# Minibinder substitutions against a Bradyrhizobium syntaxin N-terminal domain-containing protein

Target, a syntaxin N-terminal domain-containing protein from Bradyrhizobium (possibly a single domain of it): MTELEVIAKNILGLKQLLRVAWEDLGSTHLGLSERREIRSQMRRAAADLHHALQDFQDEHDRLRKLHAEKCEKEAPRRVKLRLVD

Starting minibinder: MELTIEELEKELEKLQKKMKNLKKNGEVSSEALKKLLDLIKDLVEFQAAIEKLADADDEEFEELFEKGSKIFERVEKKIDEIVEFLMEEAEKEQ

In silico complex, binder last:
């Protein structure tokens, strides 16, 4: 499994975690302590999601730069290979 | 709360700078960064709702929960969209 796929699965898992927590927060007649506990869980998940989204973009940028570097180095070689091939 | 507002401004500035740099390297990164900016704006708005909700009285709670639900639906949709977009982008560039 690629690094990008690992980060994507983490992001989607954090999304689902937030969904479940949000629904729990909206369930009937929670006490103050229970609401604050769920808020704490959601703060952690939201922070983790922020970091995972940044990691996702960083890994995508890394792969994109590697691809651009490969294409730049291969453009003259690719032209020559096409003429020979 | 004050952390949320400052974090939003810092994140937006950081991503705007990143968008400018990536624009020099390719259009695809600019679109992805735009999607990320829109998502983070909604996510910080959602965090603001979460912060207020736990301590809200019953009337304020219902208002904040309804507001937060609409924001979170946008967050969920944007998460699905950016994940799909970036995964498809990566496949094309292999």
């Amino acid at each position: 499994m690629t690094e990008l796929e690992v980060i994507a699965k983490n992001i989607l898992g954090l999304k689902q975690l937030l969904r479940v927590a949000w629904e729990d927060l909206g369930s009937t007649h929670l006490g103050l302590s229970e609401r604050r506990e769920i808020r704490s869980q959601m703060r952690r998940a939201a922070a983790d999601l922020h970091h995972a989204l940044q990691d996702f973009q960083d890994e995508h940028d890394r792969l994109r730069k590697l691809h651009a570097e490969k294409c730049e180095k291969e453009a003259p070689r690719r032209v020559k290979l096409r003429l020979v091939d | 709360m004050e952390l949320t507002i400052e974090e939003l401004e810092k994140e937006l500035e950081k991503l705007q700078k990143k968008m400018k740099n990536l624009k020099k390297n390719g259009e695809v990164s600019s679109e992805a960064l735009k999607k990320l900016l829109d998502l983070i704006k909604d996510l910080v708005e959602f965090q603001a709702a979460i912060e207020k909700l736990a301590d809200a009285d019953d009337e304020e709670f219902e208002e904040l929960f309804e507001k937060g639900s609409k924001i979170f639906e946008r967050v969920e949709k944007k998460i699905d969209e950016i994940v799909e977009f970036l995964m498809e982008e990566a496949e094309k560039e292999q």

All structures and binding effects here were computed, and none was tested experimentally.

## L43W/M87I

The starting design was the first baseline. Its L43, on helix 2, lay against target L49 and H50, and its M87, on helix 3, against target L4, E5 and F56. With L43W/M87I, the binder was predicted to grip about as tightly as the baseline. W43 spread onto target A46 and L53, while the shorter I87 kept only target F56, so gain and loss may have cancelled.

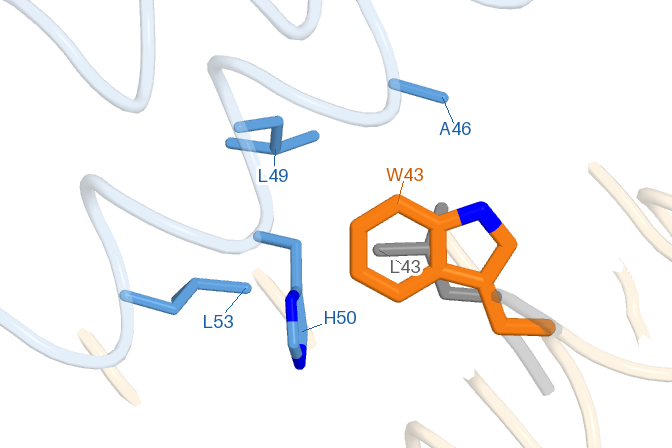
L43W beside target A46, L49, H50 and L53, with the old side chain gray, the new one orange and target residues blue. Throughout, dashed lines are the polar contacts of just the one model drawn; the text follows the consensus of the predictions, so the two can differ.

## F61E/S69F

On binder helix 3, F61 rested on target R35 and S69 hydrogen-bonded to target W22. The model indicated that F61E/S69F greatly weakened the interface, and the mutant was dropped. E61 formed a salt bridge with target R35, but F69 replaced the hydrogen bond with bulky packing. Crowding at target W22 was a plausible cause, though neither substitution was isolated.

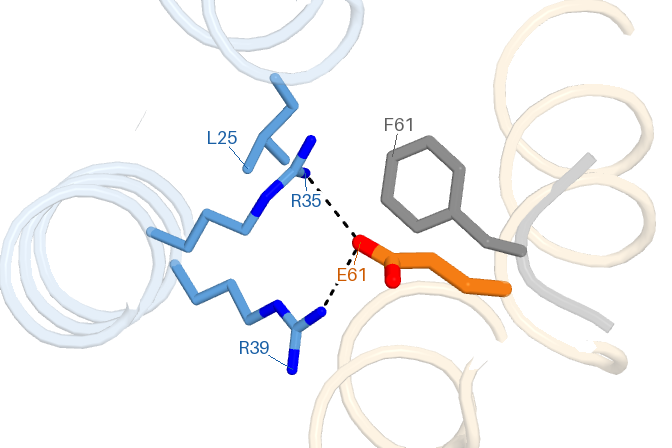
F61E with target L25, R35 and R39.

## S29G/L36A

Binder loop residue S29 touched target R64, and L36 on helix 2 touched target L53 and Q57. For S29G/L36A, predicted binding matched the baseline. G29 made no lasting contact and A36 kept only target Q57. Binder A32 settled against target F56 and H60, perhaps compensating.

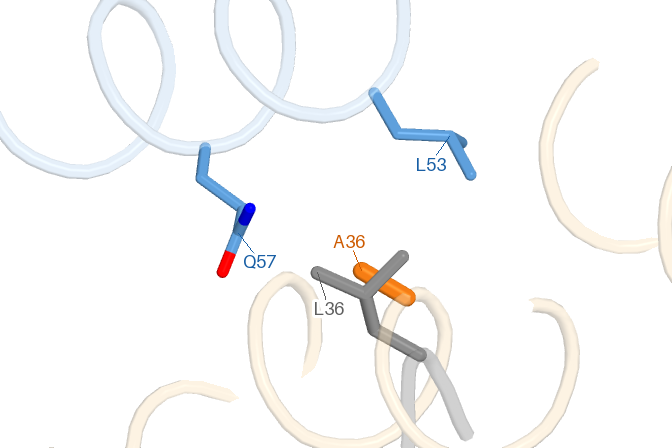
L36A with target L53 and Q57.

## I79Y/D80W

On binder helix 3, I79 packed against target K15 and L49, and D80 paired with that lysine. The computed verdict on I79Y/D80W was a large loss. No reliable binding arrangement emerged, and the mutant was discarded. Adjacent large rings may not have fitted, and the tryptophan also removed a charge partner for target K15.

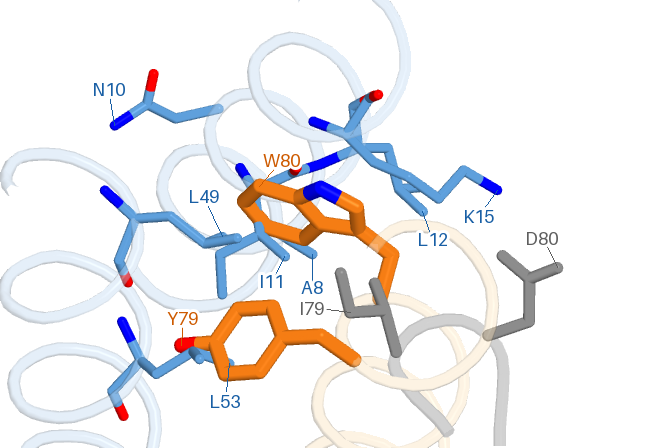
I79Y/D80W laid onto the baseline pose, with target A8, N10, I11, L12, K15, L49 and L53.

## I50T/F61R

Binder I50, on helix 2, contacted target R39 and M42, while F61 lay on target R35. Predicted binding strength for I50T/F61R seemed level with the baseline. T50 sat against target W22 and M42. R61 hydrogen-bonded to the target backbone at L25 and S27, and binder D58 paired with target R35, possibly easing repulsion between the arginines.

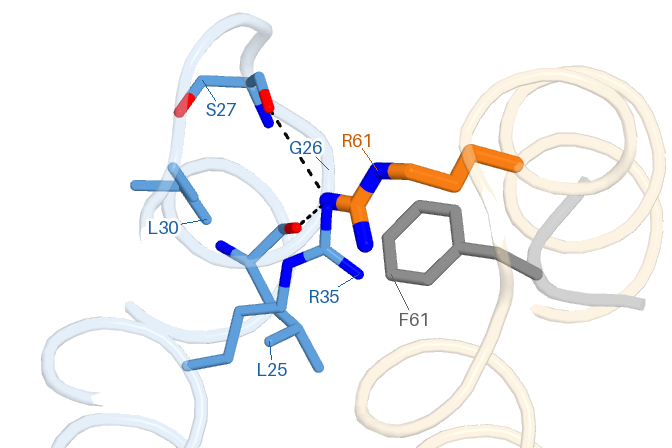
F61R with target L25, G26, S27, L30 and R35.

## L64F/E76N

On binder helix 3, L64 grazed target W22, while E76 packed on target K15 and formed a salt bridge with target R19. L64F/E76N yielded a binder expected to hold just as firmly as the baseline. F64 remained peripheral. N76 gave up the salt bridge but hydrogen-bonded to target K15, suggesting that a neutral polar group could serve here.

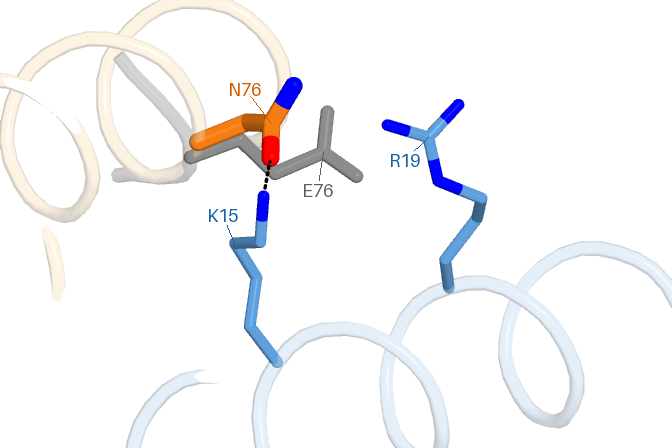
E76N with target K15 and R19.

## K18R/E89M

Binder K18, on helix 1, paired with target D58, and E89 on helix 3 leaned on target H60. Once K18R/E89M was made, the modelled grip stayed about the same. R18 paired with target D61 instead, close to the like-charged target R64. M89 reached target L4, but binder M87 lost that contact, so the packing seemed merely redistributed.

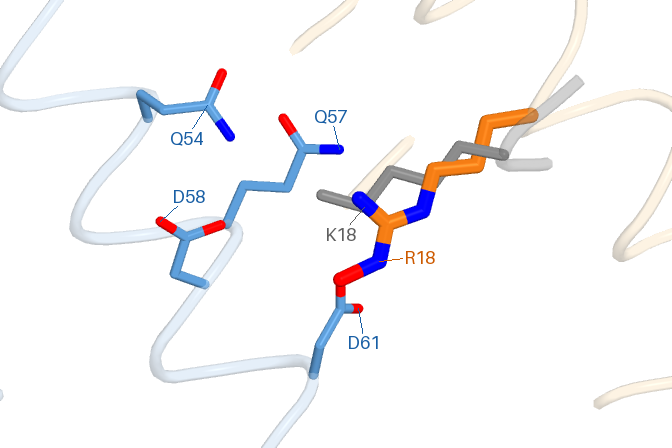
K18R with target Q54, Q57, D58 and D61.

## F46I/E76K

Binder F46, on helix 2, packed against target W22 and M42, and E76 lay by target K15 and R19. According to the model, F46I/E76K severely weakened the interface. The mutant had no dependable pose and was dropped. A lysine facing positive side chains probably met repulsion, and losing the ring at binder position 46 may also have hurt.

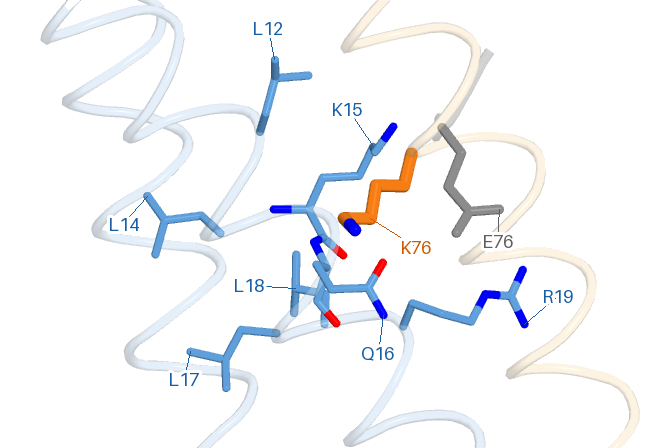
E76K laid onto the baseline pose, with target L12, L14, K15, Q16, L17, L18 and R19.

## V44H/F72L

Binder V44, on helix 2, had no persistent target contact, whereas F72 on helix 3 covered target L18 and R19. V44H/F72L was predicted to bind much like the baseline. H44 stayed clear of the target, and L72 packed on target R19 and W22. A smaller hydrophobic side chain apparently sufficed.

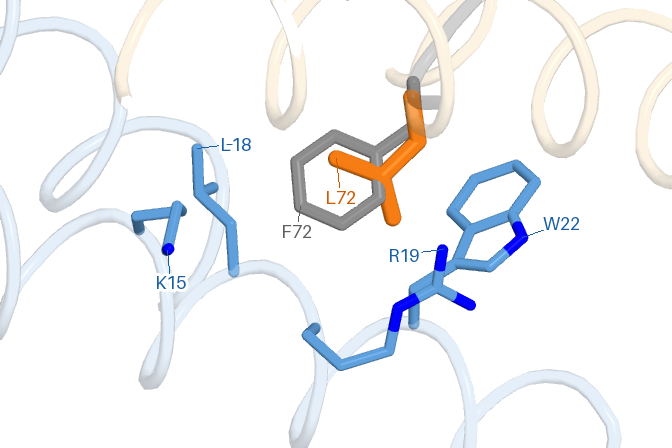
F72L with target K15, L18, R19 and W22.

## L43F/E89V

Binder L43 touched target L49 and H50, and E89 touched target H60. The predicted verdict on L43F/E89V was neutral. F43 contacted target L18, A46 and L49, while V89 scarcely reached the histidine. As with tryptophan, binder position 43 seemed to have room for a ring, without evident benefit.

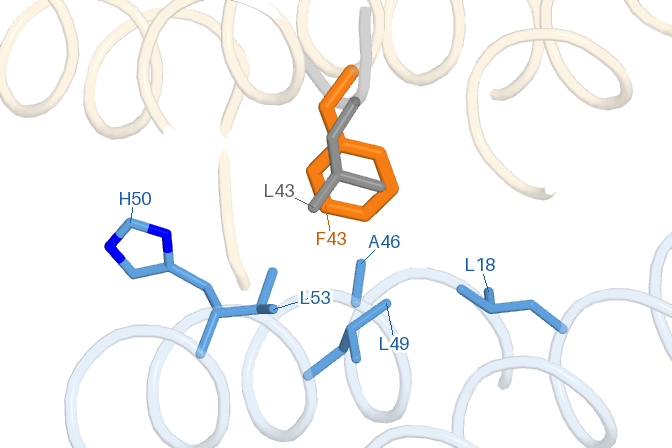
L43F with target L18, A46, L49, H50 and L53.

## F46Y/A56F

Binder F46 sat on target W22 and M42, and the backbone of loop residue A56 hydrogen-bonded to target R35. Computed binding strength for F46Y/A56F was lower than for the baseline, which was kept. Y46 preserved the packing, but binder F56 only brushed target R35, and binder A54 lost target R35 and R36. Either a disturbed loop or a hydroxyl in a hydrophobic site could have been responsible.

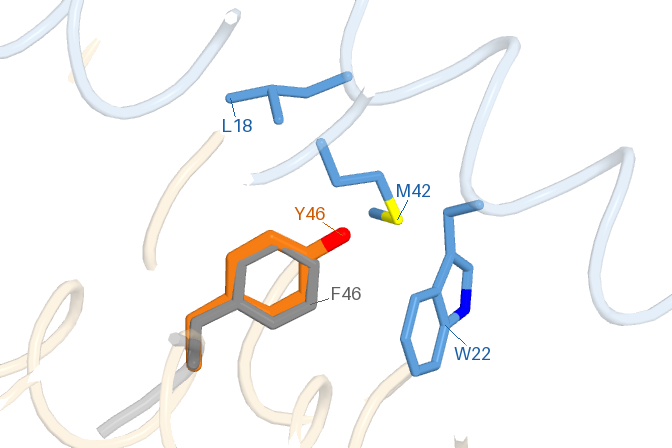
F46Y with target L18, W22 and M42.

## K14S/I79W

Binder K14, on helix 1, barely reached target Q54, while I79 packed on target K15 and L49. K14S/I79W gave a binder predicted to hold far less firmly, and it was set aside. S14 made no stable contact, W79 lost target L49, and the pose shifted. Together with the I79Y mutant, this suggested too little room for a large ring at position 79.

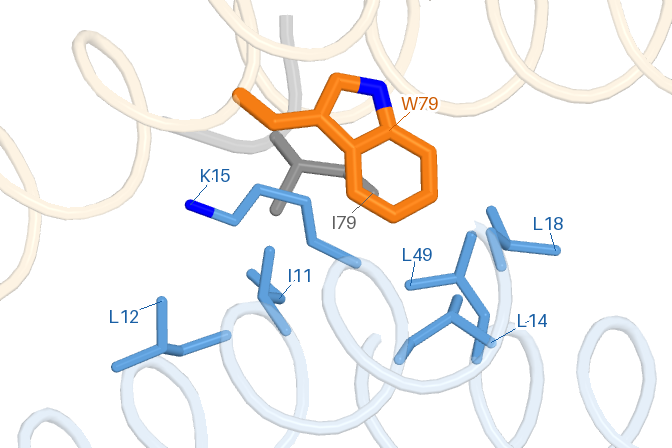
I79W with target I11, L12, L14, K15, L18 and L49.

## E76Q/E93L

Binder E76 contacted target K15 and R19. Near the end of helix 3, E93 formed a salt bridge with target R64, and both packed on and made a backbone hydrogen bond with target H67. With E76Q/E93L, the expected grip was about as tight as before. Q76 kept target K15, and L93 lay along target L63, R64 and H67. Hydrophobic packing may have offset the lost charge pairs.

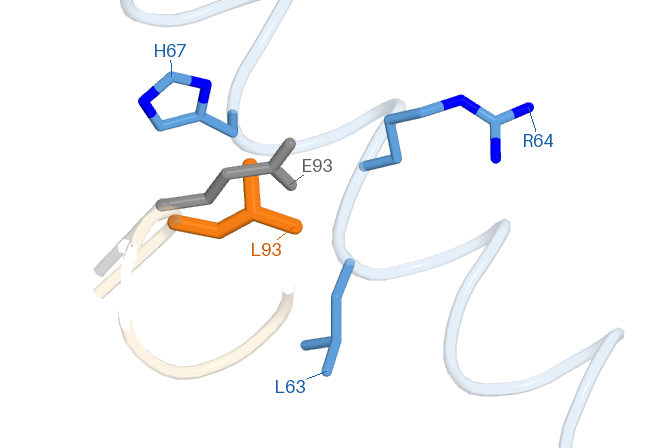
E93L with target L63, R64 and H67.

## L86V/E93I

On binder helix 3, L86 packed against target F56 and H60, and E93 engaged target R64 and H67. The model indicated that L86V/E93I strengthened the interface, and this mutant became the baseline. V86 kept its neighbours and added target L4, while I93 packed on target L63, R64 and H67. The branched side chains may have seated the helix end more snugly, but their separate contributions were unresolved.

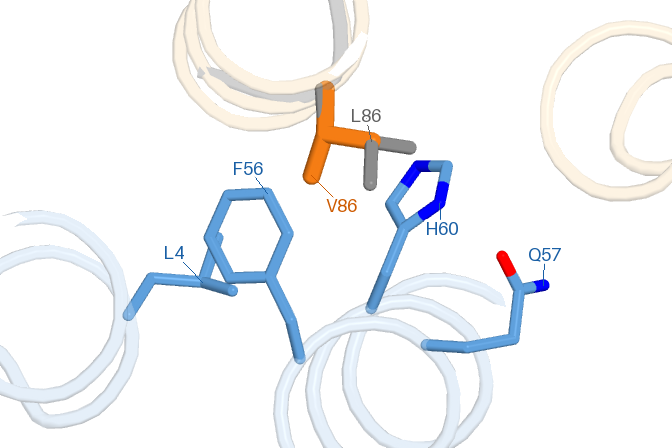
L86V with target L4, F56, Q57 and H60.

## L33N/Q47M

On helix 2 of the new baseline, L33 touched target Q57 and Q47 touched target A46. For L33N/Q47M, predicted binding was essentially unchanged. N33 hydrogen-bonded to target Q57 and M47 extended to target R43. Binder K18 lost its salt bridge with target D58, perhaps balancing these additions.

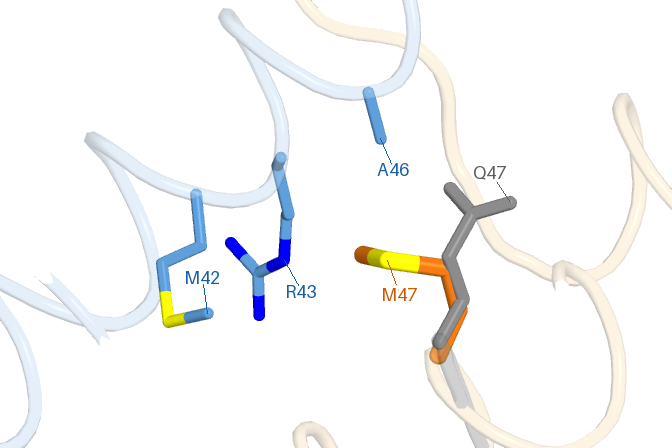
Q47M with target M42, R43 and A46.

## S29N/F72L

Binder S29 rested against target R64, and F72 against target L18 and R19. The computed verdict on S29N/F72L was neutral. N29 had no regular partner, and L72 again shifted toward target W22. Both results matched earlier signs that these positions were tolerant.

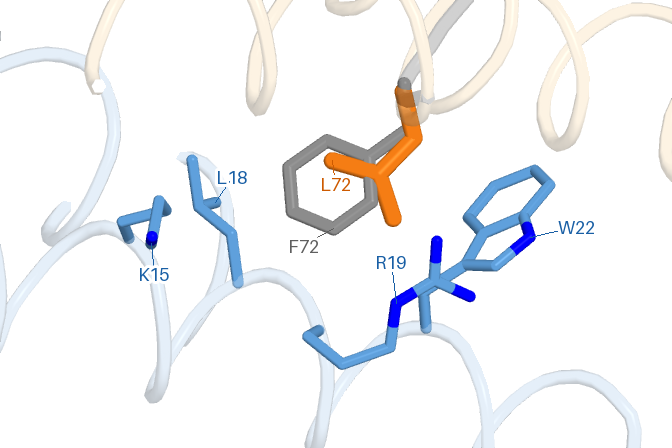
F72L with target K15, L18, R19 and W22.

## E11D/E51N

Binder E11, on helix 1, skimmed target H50 and Q54. E51, on helix 2, made a backbone hydrogen bond with target R39 and a salt bridge with target R43. Predicted binding strength for E11D/E51N appeared level with the baseline. D11 hydrogen-bonded to target H50, possibly compensating as N51 gave up both bonds.

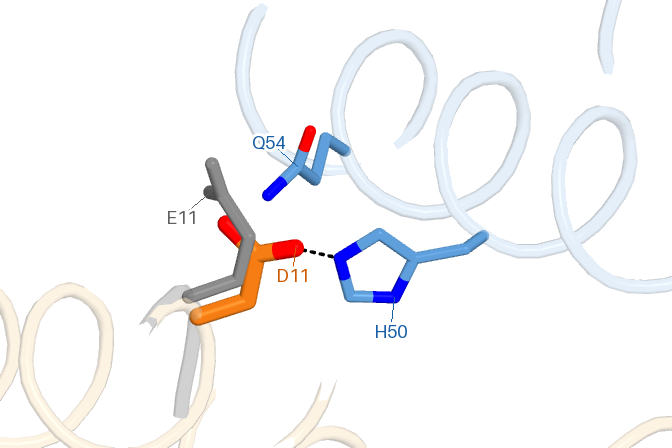
E11D with target H50 and Q54.

## K18R/F61R

In this baseline, binder K18 paired with target D58 and D61, and binder F61 packed on target G26 and R35. K18R/F61R yielded a binder predicted to grip more firmly, and it became the baseline. R18 kept the bridge to target D58. R61 hydrogen-bonded to the backbone of target L25, while binder D58 and E51 gained salt bridges with target R35 and R39, respectively. This polar network may have outweighed repulsion between R61 and target R35. Both substitutions had appeared in neutral mutants, so the benefit probably depended on context.

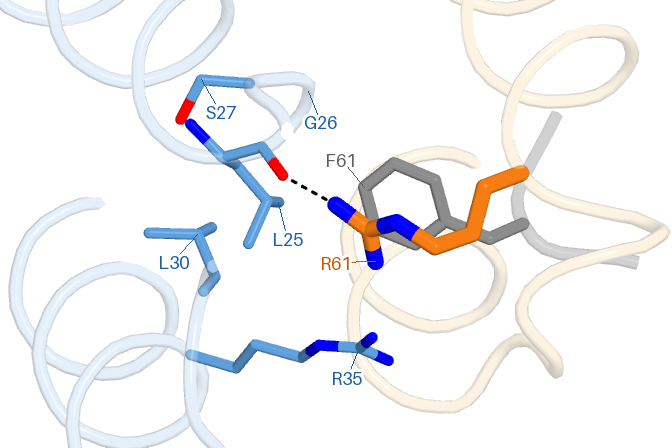
F61R with target L25, G26, S27, L30 and R35.

## M1H/D55E

Binder M1, at the N-terminus, had no consistent target contact, and D55 on helix 2 paired with target R39. Once M1H/D55E was made, the predicted grip was about the same, and the baseline stood. H1 only grazed target A47, and E55 retained the salt bridge, suggesting that either acid could reach.

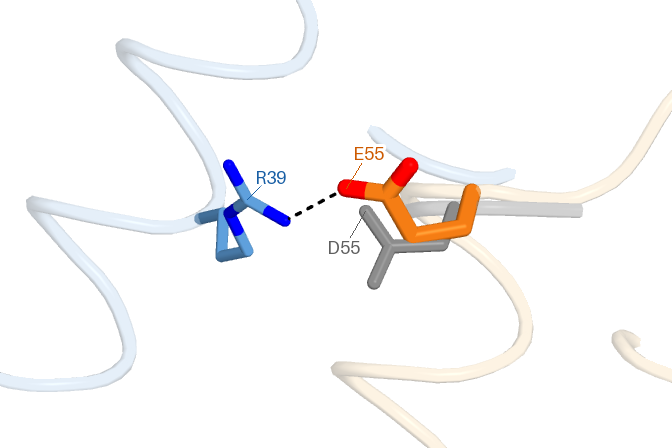
D55E with target R39.

## Final design and target preferences

The best design carried K18R/F61R/L86V/E93I. It had a confidently modelled interface and was predicted to bind more tightly than the start.

Final sequence: MELTIEELEKELEKLQKRMKNLKKNGEVSSEALKKLLDLIKDLVEFQAAIEKLADADDEEREELFEKGSKIFERVEKKIDEIVEFVMEEAEKIQ

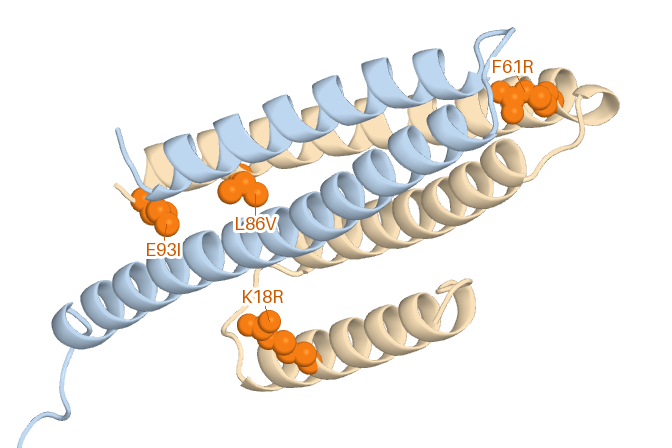
The final complex, with the target pale blue, the binder pale orange and side chains differing from the start as orange spheres.

The predictions favored hydrophobic packing along binder helices 2 and 3. Binder F46, I50, L53 and F65 surrounded target W22, with S69 supplying a hydrogen bond. Binder positions 43 and 72 accepted either leucine or an aromatic ring. Toward the end of helix 3, V83, V86 and M87 covered target F56, and I93 lay against target L63, R64 and H67, with V86 and I93 favored as a pair.

Around this packing, the models placed binder acids at 51, 55, 58, 76 and 80 against target R43, R39, R35, R19 and K15, although neutral amides were tolerated at 51 and 76. Arginines at binder 18 and 61 were favored together, reaching target D58 and the backbone of target L25.

The predictions argued most consistently against large aromatics at binder 79 and against replacing F46. Lysine at 76, tryptophan at 80, phenylalanine at 56 and the F61E/S69F pair also appeared only in mutants predicted to bind more weakly. Because every mutant combined substitutions, each individual preference remained an inference.